# Mutating a minibinder against a putative Fis-like DNA-binding protein

The starting design is a helical minibinder of 94 residues, and its target is a putative Fis-like DNA-binding protein.

Target sequence: MNAVRLPVAEAAKQTSSQSASQSALSECVSRTVRRYLADIGDAECSEGLHAMVLREVEGPLLREVMAFHEGNQSRAAAALGINRATLRKKLAIYGLL

Starting binder: SSEEEEKERAKAFVNLQFELGLSFMKAMVKKIVKVAKSGGKGAKAKAKKAMKHLKEDFKEFMKIIKAAMKALGDDNIEEVEEEEKAMMKMMAAN

Computed backbone of the complex, before any changes:
């Protein structure tokens, strides 16, 4: 920044991409997936894109929250804002029993 | 005090975006490599094109993240630059 000091809120906004509609991460994901689908087309392999992306984000989230609560599913579910049955199902999907 | 708290939340948010974006990009590399190895018609050429575009998308994301970290005075930027180099090397090897 040359002669003007940015306030803290505007610096954080550089990663949020104008108000609450899009973030730097969201724009990155959108552009990347759009170009990937255009490039790959019918060559898609068998593993689903949705499951792959969720595994990389949701898997670590659940792992860390469970570790924090020392394996207590009820406490972890409360912290995540989902019911315990839903959490148990997701844990099974990711092999985090 | 309030401005300092907001700054710390902004730093945490930027670092979270970095970690999630990096994890996402690693997943995309793995996906593209799987396509290249699939043996499908034209799969290697399509994967090569997708990897080139992924590099461009990653560089743009890193530019935004690093600019935000500099503006916030985040001292984690050295670690971020090390991860950037590792990611670029991984993409070049594939």
């Amino acid at each position: 920044m040359n002669a003007v000091r940015l306030p803290v809120a505007e610096a954080a906004k550089q990663t949020s991409s104008q108000s609450a509609s899009q973030s730097a991460l969201s724009e990155c994901v959108s552009r990347t997936v759009r170009r990937y689908l255009a490039d790959i087309g019918d060559a898609e392999c068998s593993e689903g894109l949705h499951a792959m992306v969720l595994r990389e984000v949701e898997g670590p989230l659940l792992r860390e929250v469970m570790a924090f609560h020392e394996g207590n599913q009820s406490r972890a579910a409360a912290a995540l804002g989902i019911n315990r049955a839903t959490l148990r199902k997701k844990l099974a999907i990711y092999g985090l029993l | 005090s309030s401005e300092e708290e907001e700054k710390e939340r902004a730093k945490a948010f930027v670092n979270l975006q970095f970690e999630l974006g990096l994890s996402f990009m690693k997943a995309m590399v793995k996906k593209i490599v799987k396509v290249a190895k699939s043996g499908g018609k034209g799969a290697k050429a399509k994967a090569k094109k997708a990897m080139k575009h992924l590099k461009e998308d990653f560089k743009e994301f890193m530019k935004i993240i690093k600019a935000a970290m500099k503006a916030l005075g985040d001292d984690n930027i050295e670690e971020v630059e090390e991860e950037e180099k590792a990611m670029m090397k991984m993409m070049a090897a594939n």

The binder meets the target with its first two helices. On helix 1, Q17 hydrogen-bonds to the target backbone, while L20, F24 and M28 cover a largely hydrophobic surface that includes target L25, V29, V33 and Y36. Helix 2 faces a charged edge formed by target R31, R35 and D39.

All structures and outcomes here come from a prediction model, so real binding may differ. Each round mutates the current lead, which is replaced only when a variant ranks better.

## Round 1: K49Y/A50N/H53W

Binder K49, A50 and H53 all touch target D39, with H53 hydrogen-bonding to it. The triple mutant ranks far worse and cannot be placed reliably on the target. Crowding or loss of the histidine's bond may be responsible.

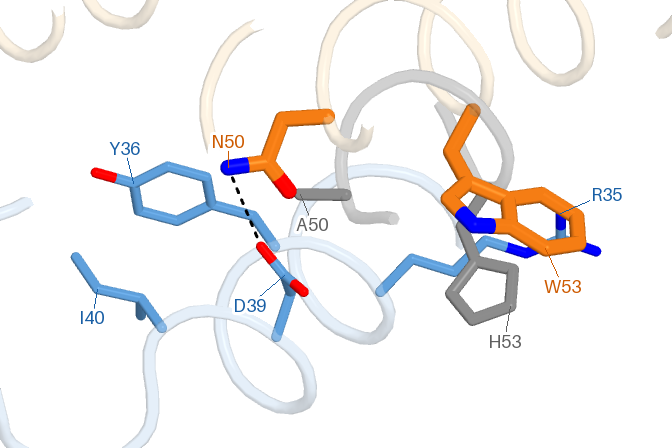
H53W and A50N near target R35, Y36, D39 and I40, with old side chains gray, new ones orange and target residues blue. In every panel, a dashed line is a polar contact in that particular model; the description keeps to bonds found in a majority of the models.

## Round 2: V14T/M28L/D57Y

Binder V14 touches target T15, M28 lies against target T32 and Y36, and D57 forms salt bridges with target R31 and R35. Predicted binding weakens. Leucine keeps the methionine's partners, but threonine loses its contact, and tyrosine rests against the arginines without balancing their charge. The missing salt bridges are a plausible cause.

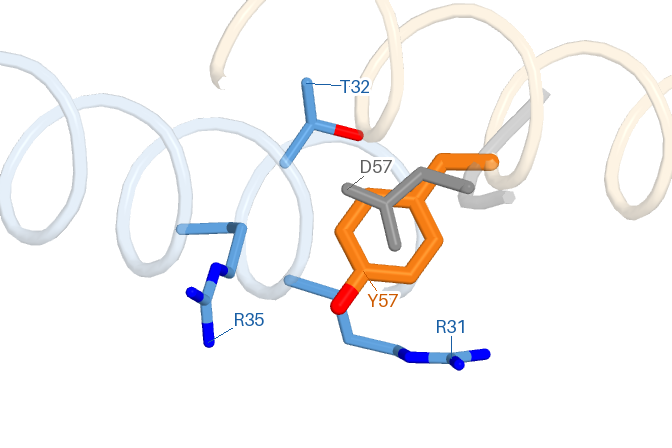
D57Y beside target R31, T32 and R35.

## Round 3: I32M

Binder I32 leans on target Y36. The mutant ranks about the same and is not kept. Methionine meets the same ring, suggesting that either hydrophobic side chain serves.

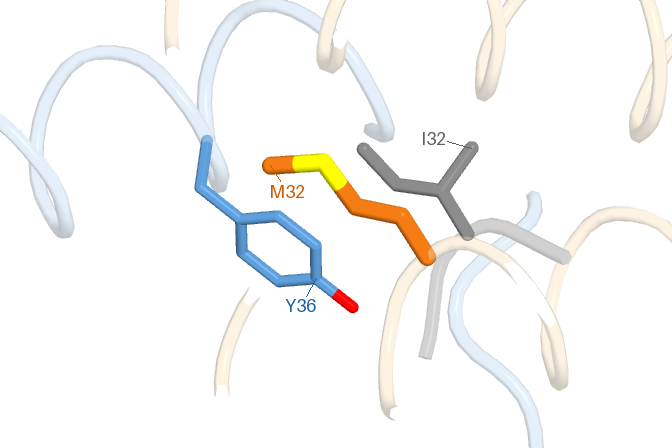
I32M next to target Y36.

## Round 4: K7V/K31R/G40K

Binder K7 touches target V8, and G40, in a loop, has no stable partner. Binder K31 lies along target Y36 and M52, pairs with E44 and bonds to the E47 backbone. This variant ranks better and becomes the current lead.

Arginine keeps those interactions, adds a hydrogen bond to target Y36 and reaches C45 and L49. Binder K40 meets target A43 and the E44 backbone, while V7 adds target A12. Fuller coverage of the target loop may explain the gain, though the mutations are not separated here.

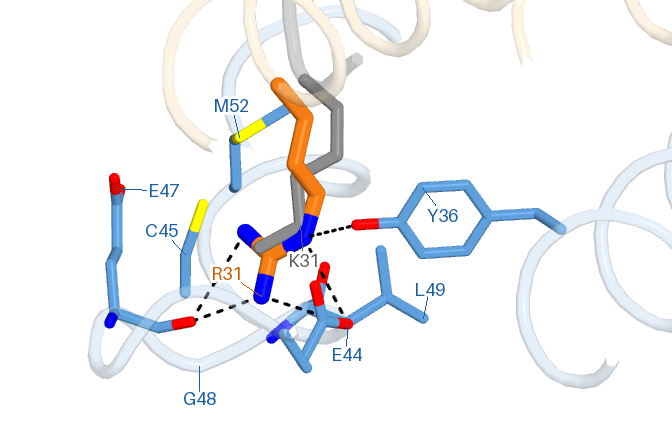
K31R among target Y36, E44, C45, E47, L49 and M52.

## Round 5: V7K

Binder V7 sits against target V8 and A12. Restoring lysine leaves the ranking essentially unchanged, so valine stays. Lysine makes no lasting contact, which suggests that the previous gain owes more to binder position 31, position 40 or both.

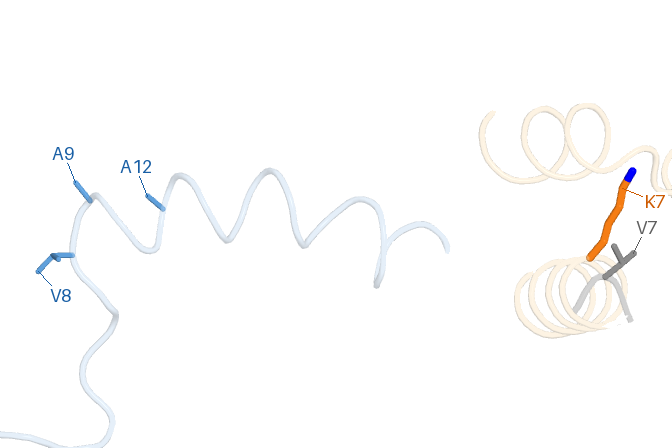
V7K near target V8, A9 and A12.

## Round 6: M28Q/V35E/D57N

Binder M28 covers target T32 and Y36, V35 touches target I40 and A43, and D57 pairs with target R35. The variant ranks far worse, with no dependable binding geometry. Making hydrophobic contacts polar while removing a complementary charge is probably too costly.

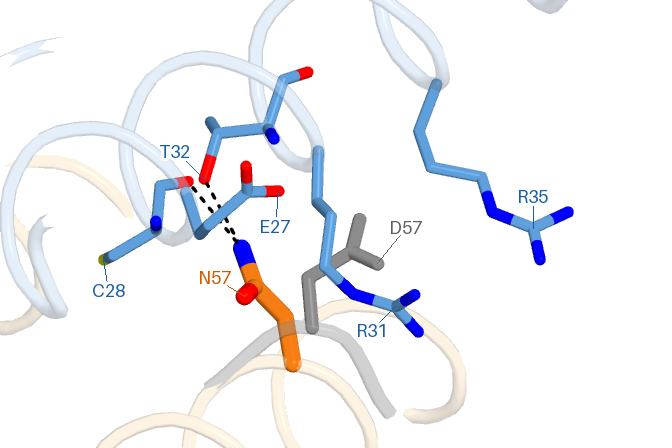
D57N with target C28, R31, T32 and R35.

## Round 7: F24N

Binder F24 nestles among target V29, T32, V33 and V53. With asparagine there, the design is predicted to bind far more weakly. The smaller side chain still touches target V29 and hydrogen-bonds to T32, but leaves V33 and V53. A polar bond apparently cannot replace the burial of a large nonpolar ring.

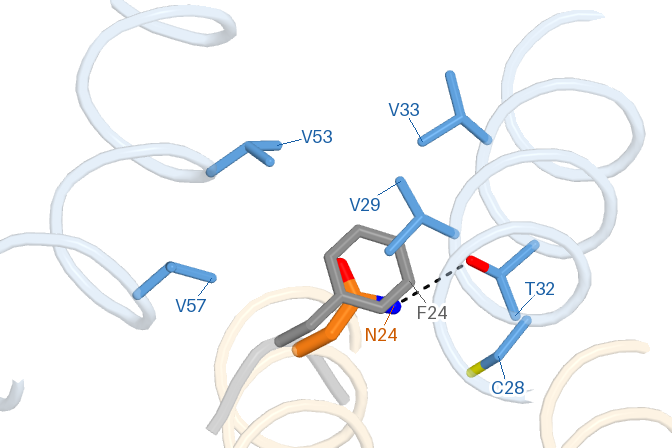
F24N amid target V29, T32, V33 and V53.

## Round 8: R31L/E56S/K85E

Binder R31 bonds to target Y36, E44 and E47, binder E56 pairs with target R35, and binder K85 has no regular target contact. The ranking holds level, and the current lead stays. Leucine retains packing against target Y36, L49 and M52, while serine only grazes target R35. Nonpolar contact may therefore supply much of what position 31 offers, unless the other mutations mask a loss.

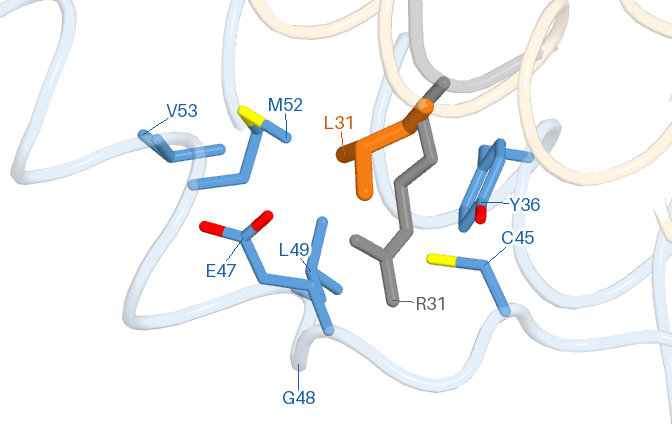
R31L beside target Y36, L49 and M52.

## Round 9: V35I

Binder V35 contacts target I40 and A43. Isoleucine makes no clear difference to the ranking and is not adopted. Its extra carbon reaches target Y36, showing that an added contact need not improve a prediction.

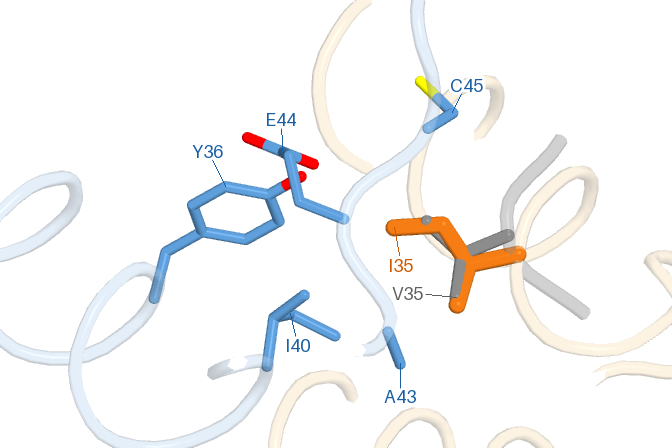
V35I with target Y36, I40 and A43.

## Round 10: V7K/Q17L/R31H

Binder V7 touches target V8 and A12, Q17 bonds to the backbone of target A24 and L25, and R31 engages target Y36 and the neighboring loop. The combination ranks worse. Lysine disengages, leucine touches target L25 without the hydrogen bonds, and histidine keeps the bond to target Y36 but loses E44 and E47. Since V7K alone is neutral, the other two mutations are the likelier causes.

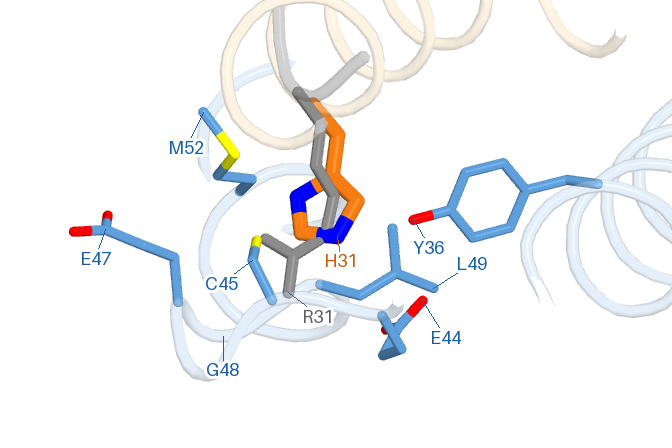
R31H near target Y36, E44, E47, L49 and M52.

## Round 11: Q17L/G21M/R31H

The same changes to the hydrogen-bonding binder residues Q17 and R31 now accompany a mutation of G21, which just brushes target L25. Predicted binding is far weaker, and no trustworthy arrangement emerges. Methionine may be too large for the glycine's space, but there are no contacts to confirm this.

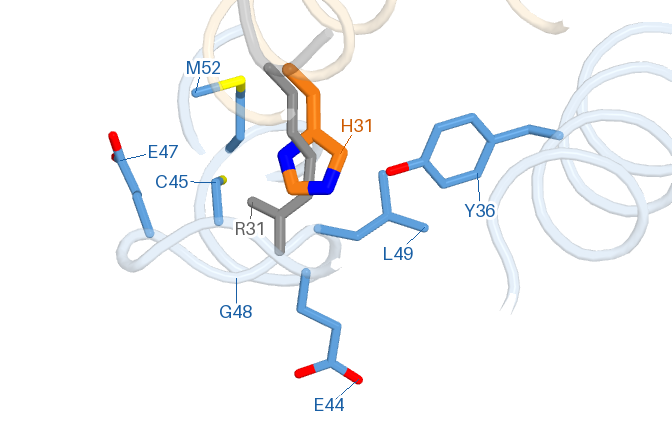
R31H with target Y36, E44, C45 and M52.

## Round 12: A27G

Binder A27 rests on target M52 and E56. The mutant ranks on a par with the current lead, which is retained. Glycine hardly reaches either residue, so the alanine's methyl group seems to contribute little.

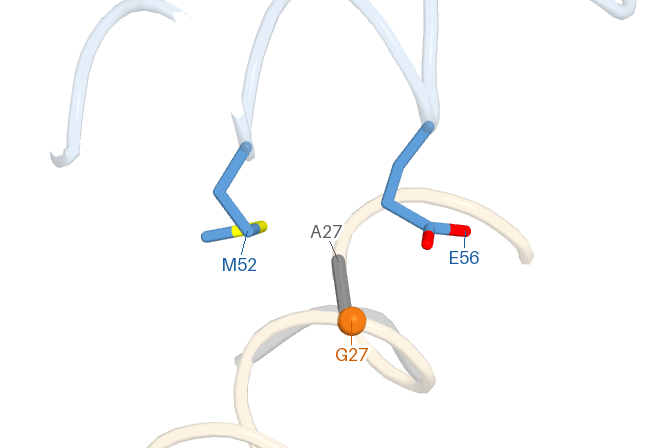
A27G opposite target M52 and E56.

## Round 13: E6V/F24W/H53M

Binder E6 touches target K13, F24 occupies the valine-rich patch, and H53 contacts target R35 and bonds to D39. Together the mutations rank worse. Valine now meets target A12, tryptophan adds target M52 and a hydrogen bond to T32, and methionine keeps only target R35. The lost D39 bond or the bulkier ring could be at fault.

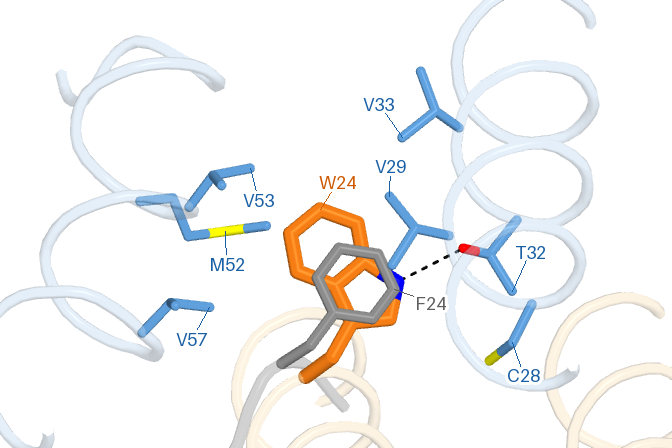
F24W among target V29, T32, V33, M52 and V53.

## Round 14: E19F

Binder E19 has no consistent contact with the target. The mutant is predicted to bind more tightly and takes over as the current lead. Phenylalanine lies against target P60, L61 and E64. It likely extends the hydrophobic interface, and removing a negative charge near target E64 may also help.

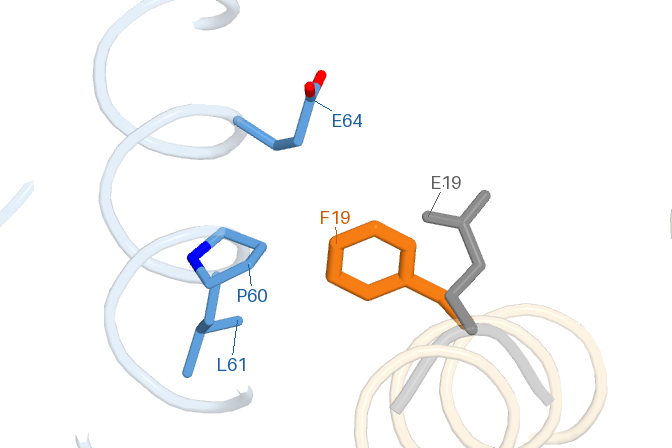
E19F beside target P60, L61 and E64.

## Round 15: Q17L/R31E/A68V

Binder Q17 holds the backbone of target A24 and L25, R31 pairs with target E44, and A68 has no steady partner. This set ranks far worse. Leucine now touches target S21 and Q22, and valine meets target S17. Glutamate stays against target Y36 and L49 but loses the arginine's polar bonds. Repulsion from the acidic loop may compound the loss of the glutamine.

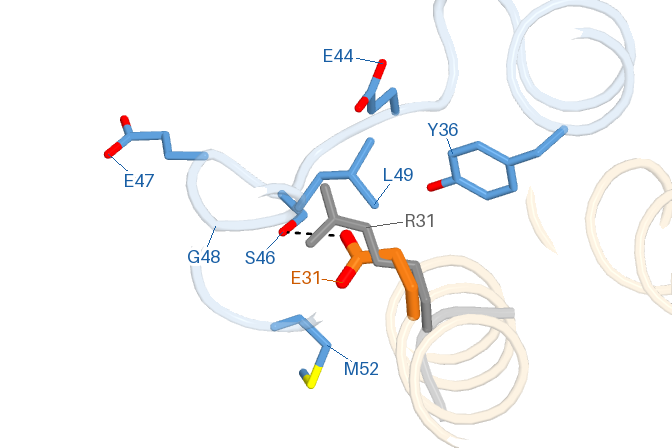
R31E near target Y36, E44, E47 and L49.

## Round 16: L20R

Binder L20 sits against target L25 and L61. Arginine makes predicted binding far weaker. It still touches target L25, but the binder shifts and its Q17 loses the backbone hydrogen bonds. This hydrophobic site apparently cannot accommodate a long, charged side chain without disturbing its neighbors.

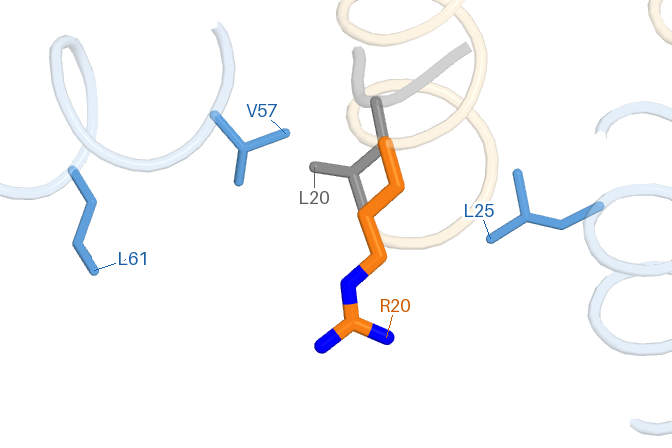
L20R with target L25, V57 and L61.

## Round 17: S23A/A27G/V35I

Binder S23 touches target V57, A27 meets target M52 and E56, and V35 contacts target I40 and A43. The variant ranks better, and all three mutations carry forward.

Alanine and glycine only skim the target, while isoleucine adds target Y36 and C45. Binder M25 and M28 also gain contact with target T32, so the helix may settle more snugly. A27G and V35I are each neutral on an earlier lead and S23A is untested alone, so the gain could come from S23A or from the combination.

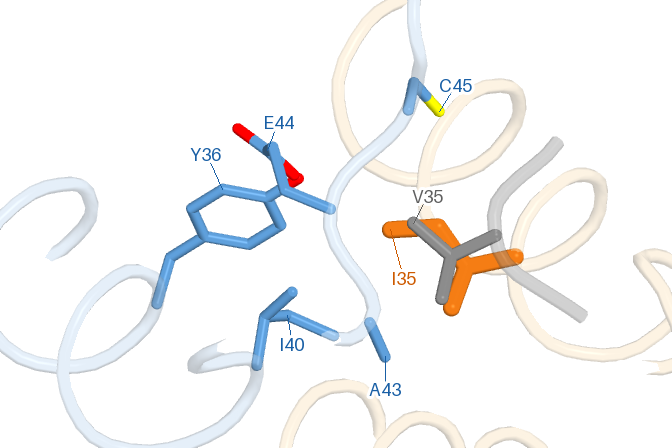
V35I among target Y36, I40, A43 and C45.

## Round 18: F19K/I35V/K40G

Binder F19 lies on target P60 and E64, I35 spans target Y36, I40, A43 and C45, and K40 holds target A43 and E44. The result ranks far worse. Lysine forms a salt bridge with target E64 but leaves P60, valine gives up target Y36 and C45, and glycine releases the loop. The new charge pair seemingly cannot offset these losses.

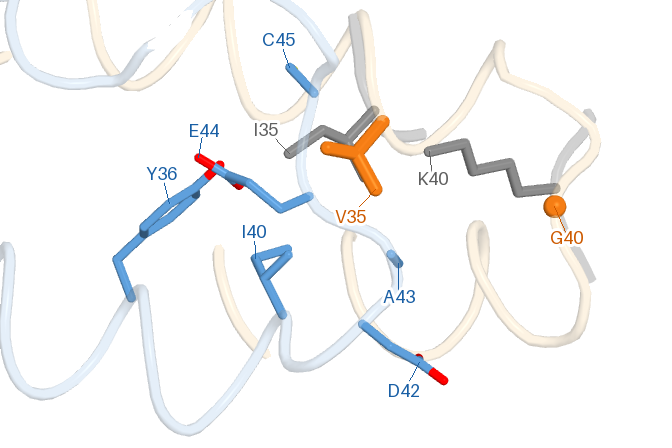
I35V and K40G near target Y36, I40, A43, E44 and C45.

## The resulting design: K7V/E19F/S23A/A27G/K31R/V35I/G40K

The lead from round 17 is the best overall. It ranks far better than the starting design, and its interface is predicted with confidence.

Final binder: SSEEEEVERAKAFVNLQFFLGLAFMKGMVKRIVKIAKSGKKGAKAKAKKAMKHLKEDFKEFMKIIKAAMKALGDDNIEEVEEEEKAMMKMMAAN

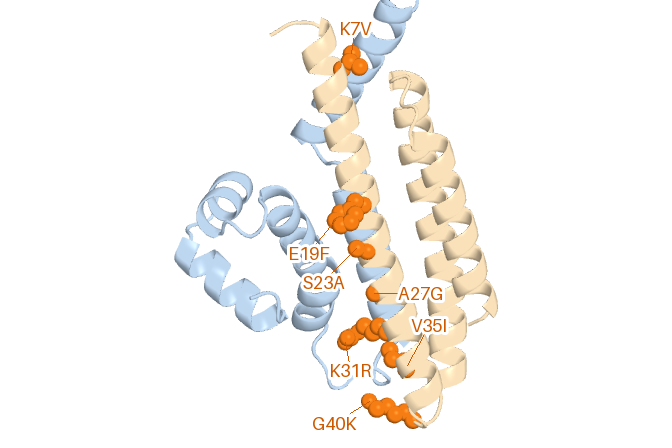
The whole final complex, with the target pale blue, the binder pale orange and side chains that differ from the start as orange spheres.

## What this target wants from a binder

The predictions favor a hydrophobic face on helix 1. Single mutations give the clearest support for binder L20 against target L25, F24 in the valine-rich patch, and F19 beside target P60. Arginine at 20 and asparagine at 24 are strongly disfavored.

Evidence for the surrounding positions comes mainly from combined mutations and is less certain. It favors binder Q17 for backbone hydrogen bonds, H53 for target D39, and an acidic D57 for target R31 and R35. Around target Y36 and the acidic loop, the preferred binder has nonpolar residues at 28 and 35, lysine at 40 and arginine at 31, where leucine also appears tolerable. Small side chains suit binder positions 23 and 27, while 7 and 32 are indifferent to the swaps tried.

The predictions argue against trading hydrophobic packing for polar bonds, placing acids near the target's acidic loop, and adding bulk at binder position 21 or around 50 and 53.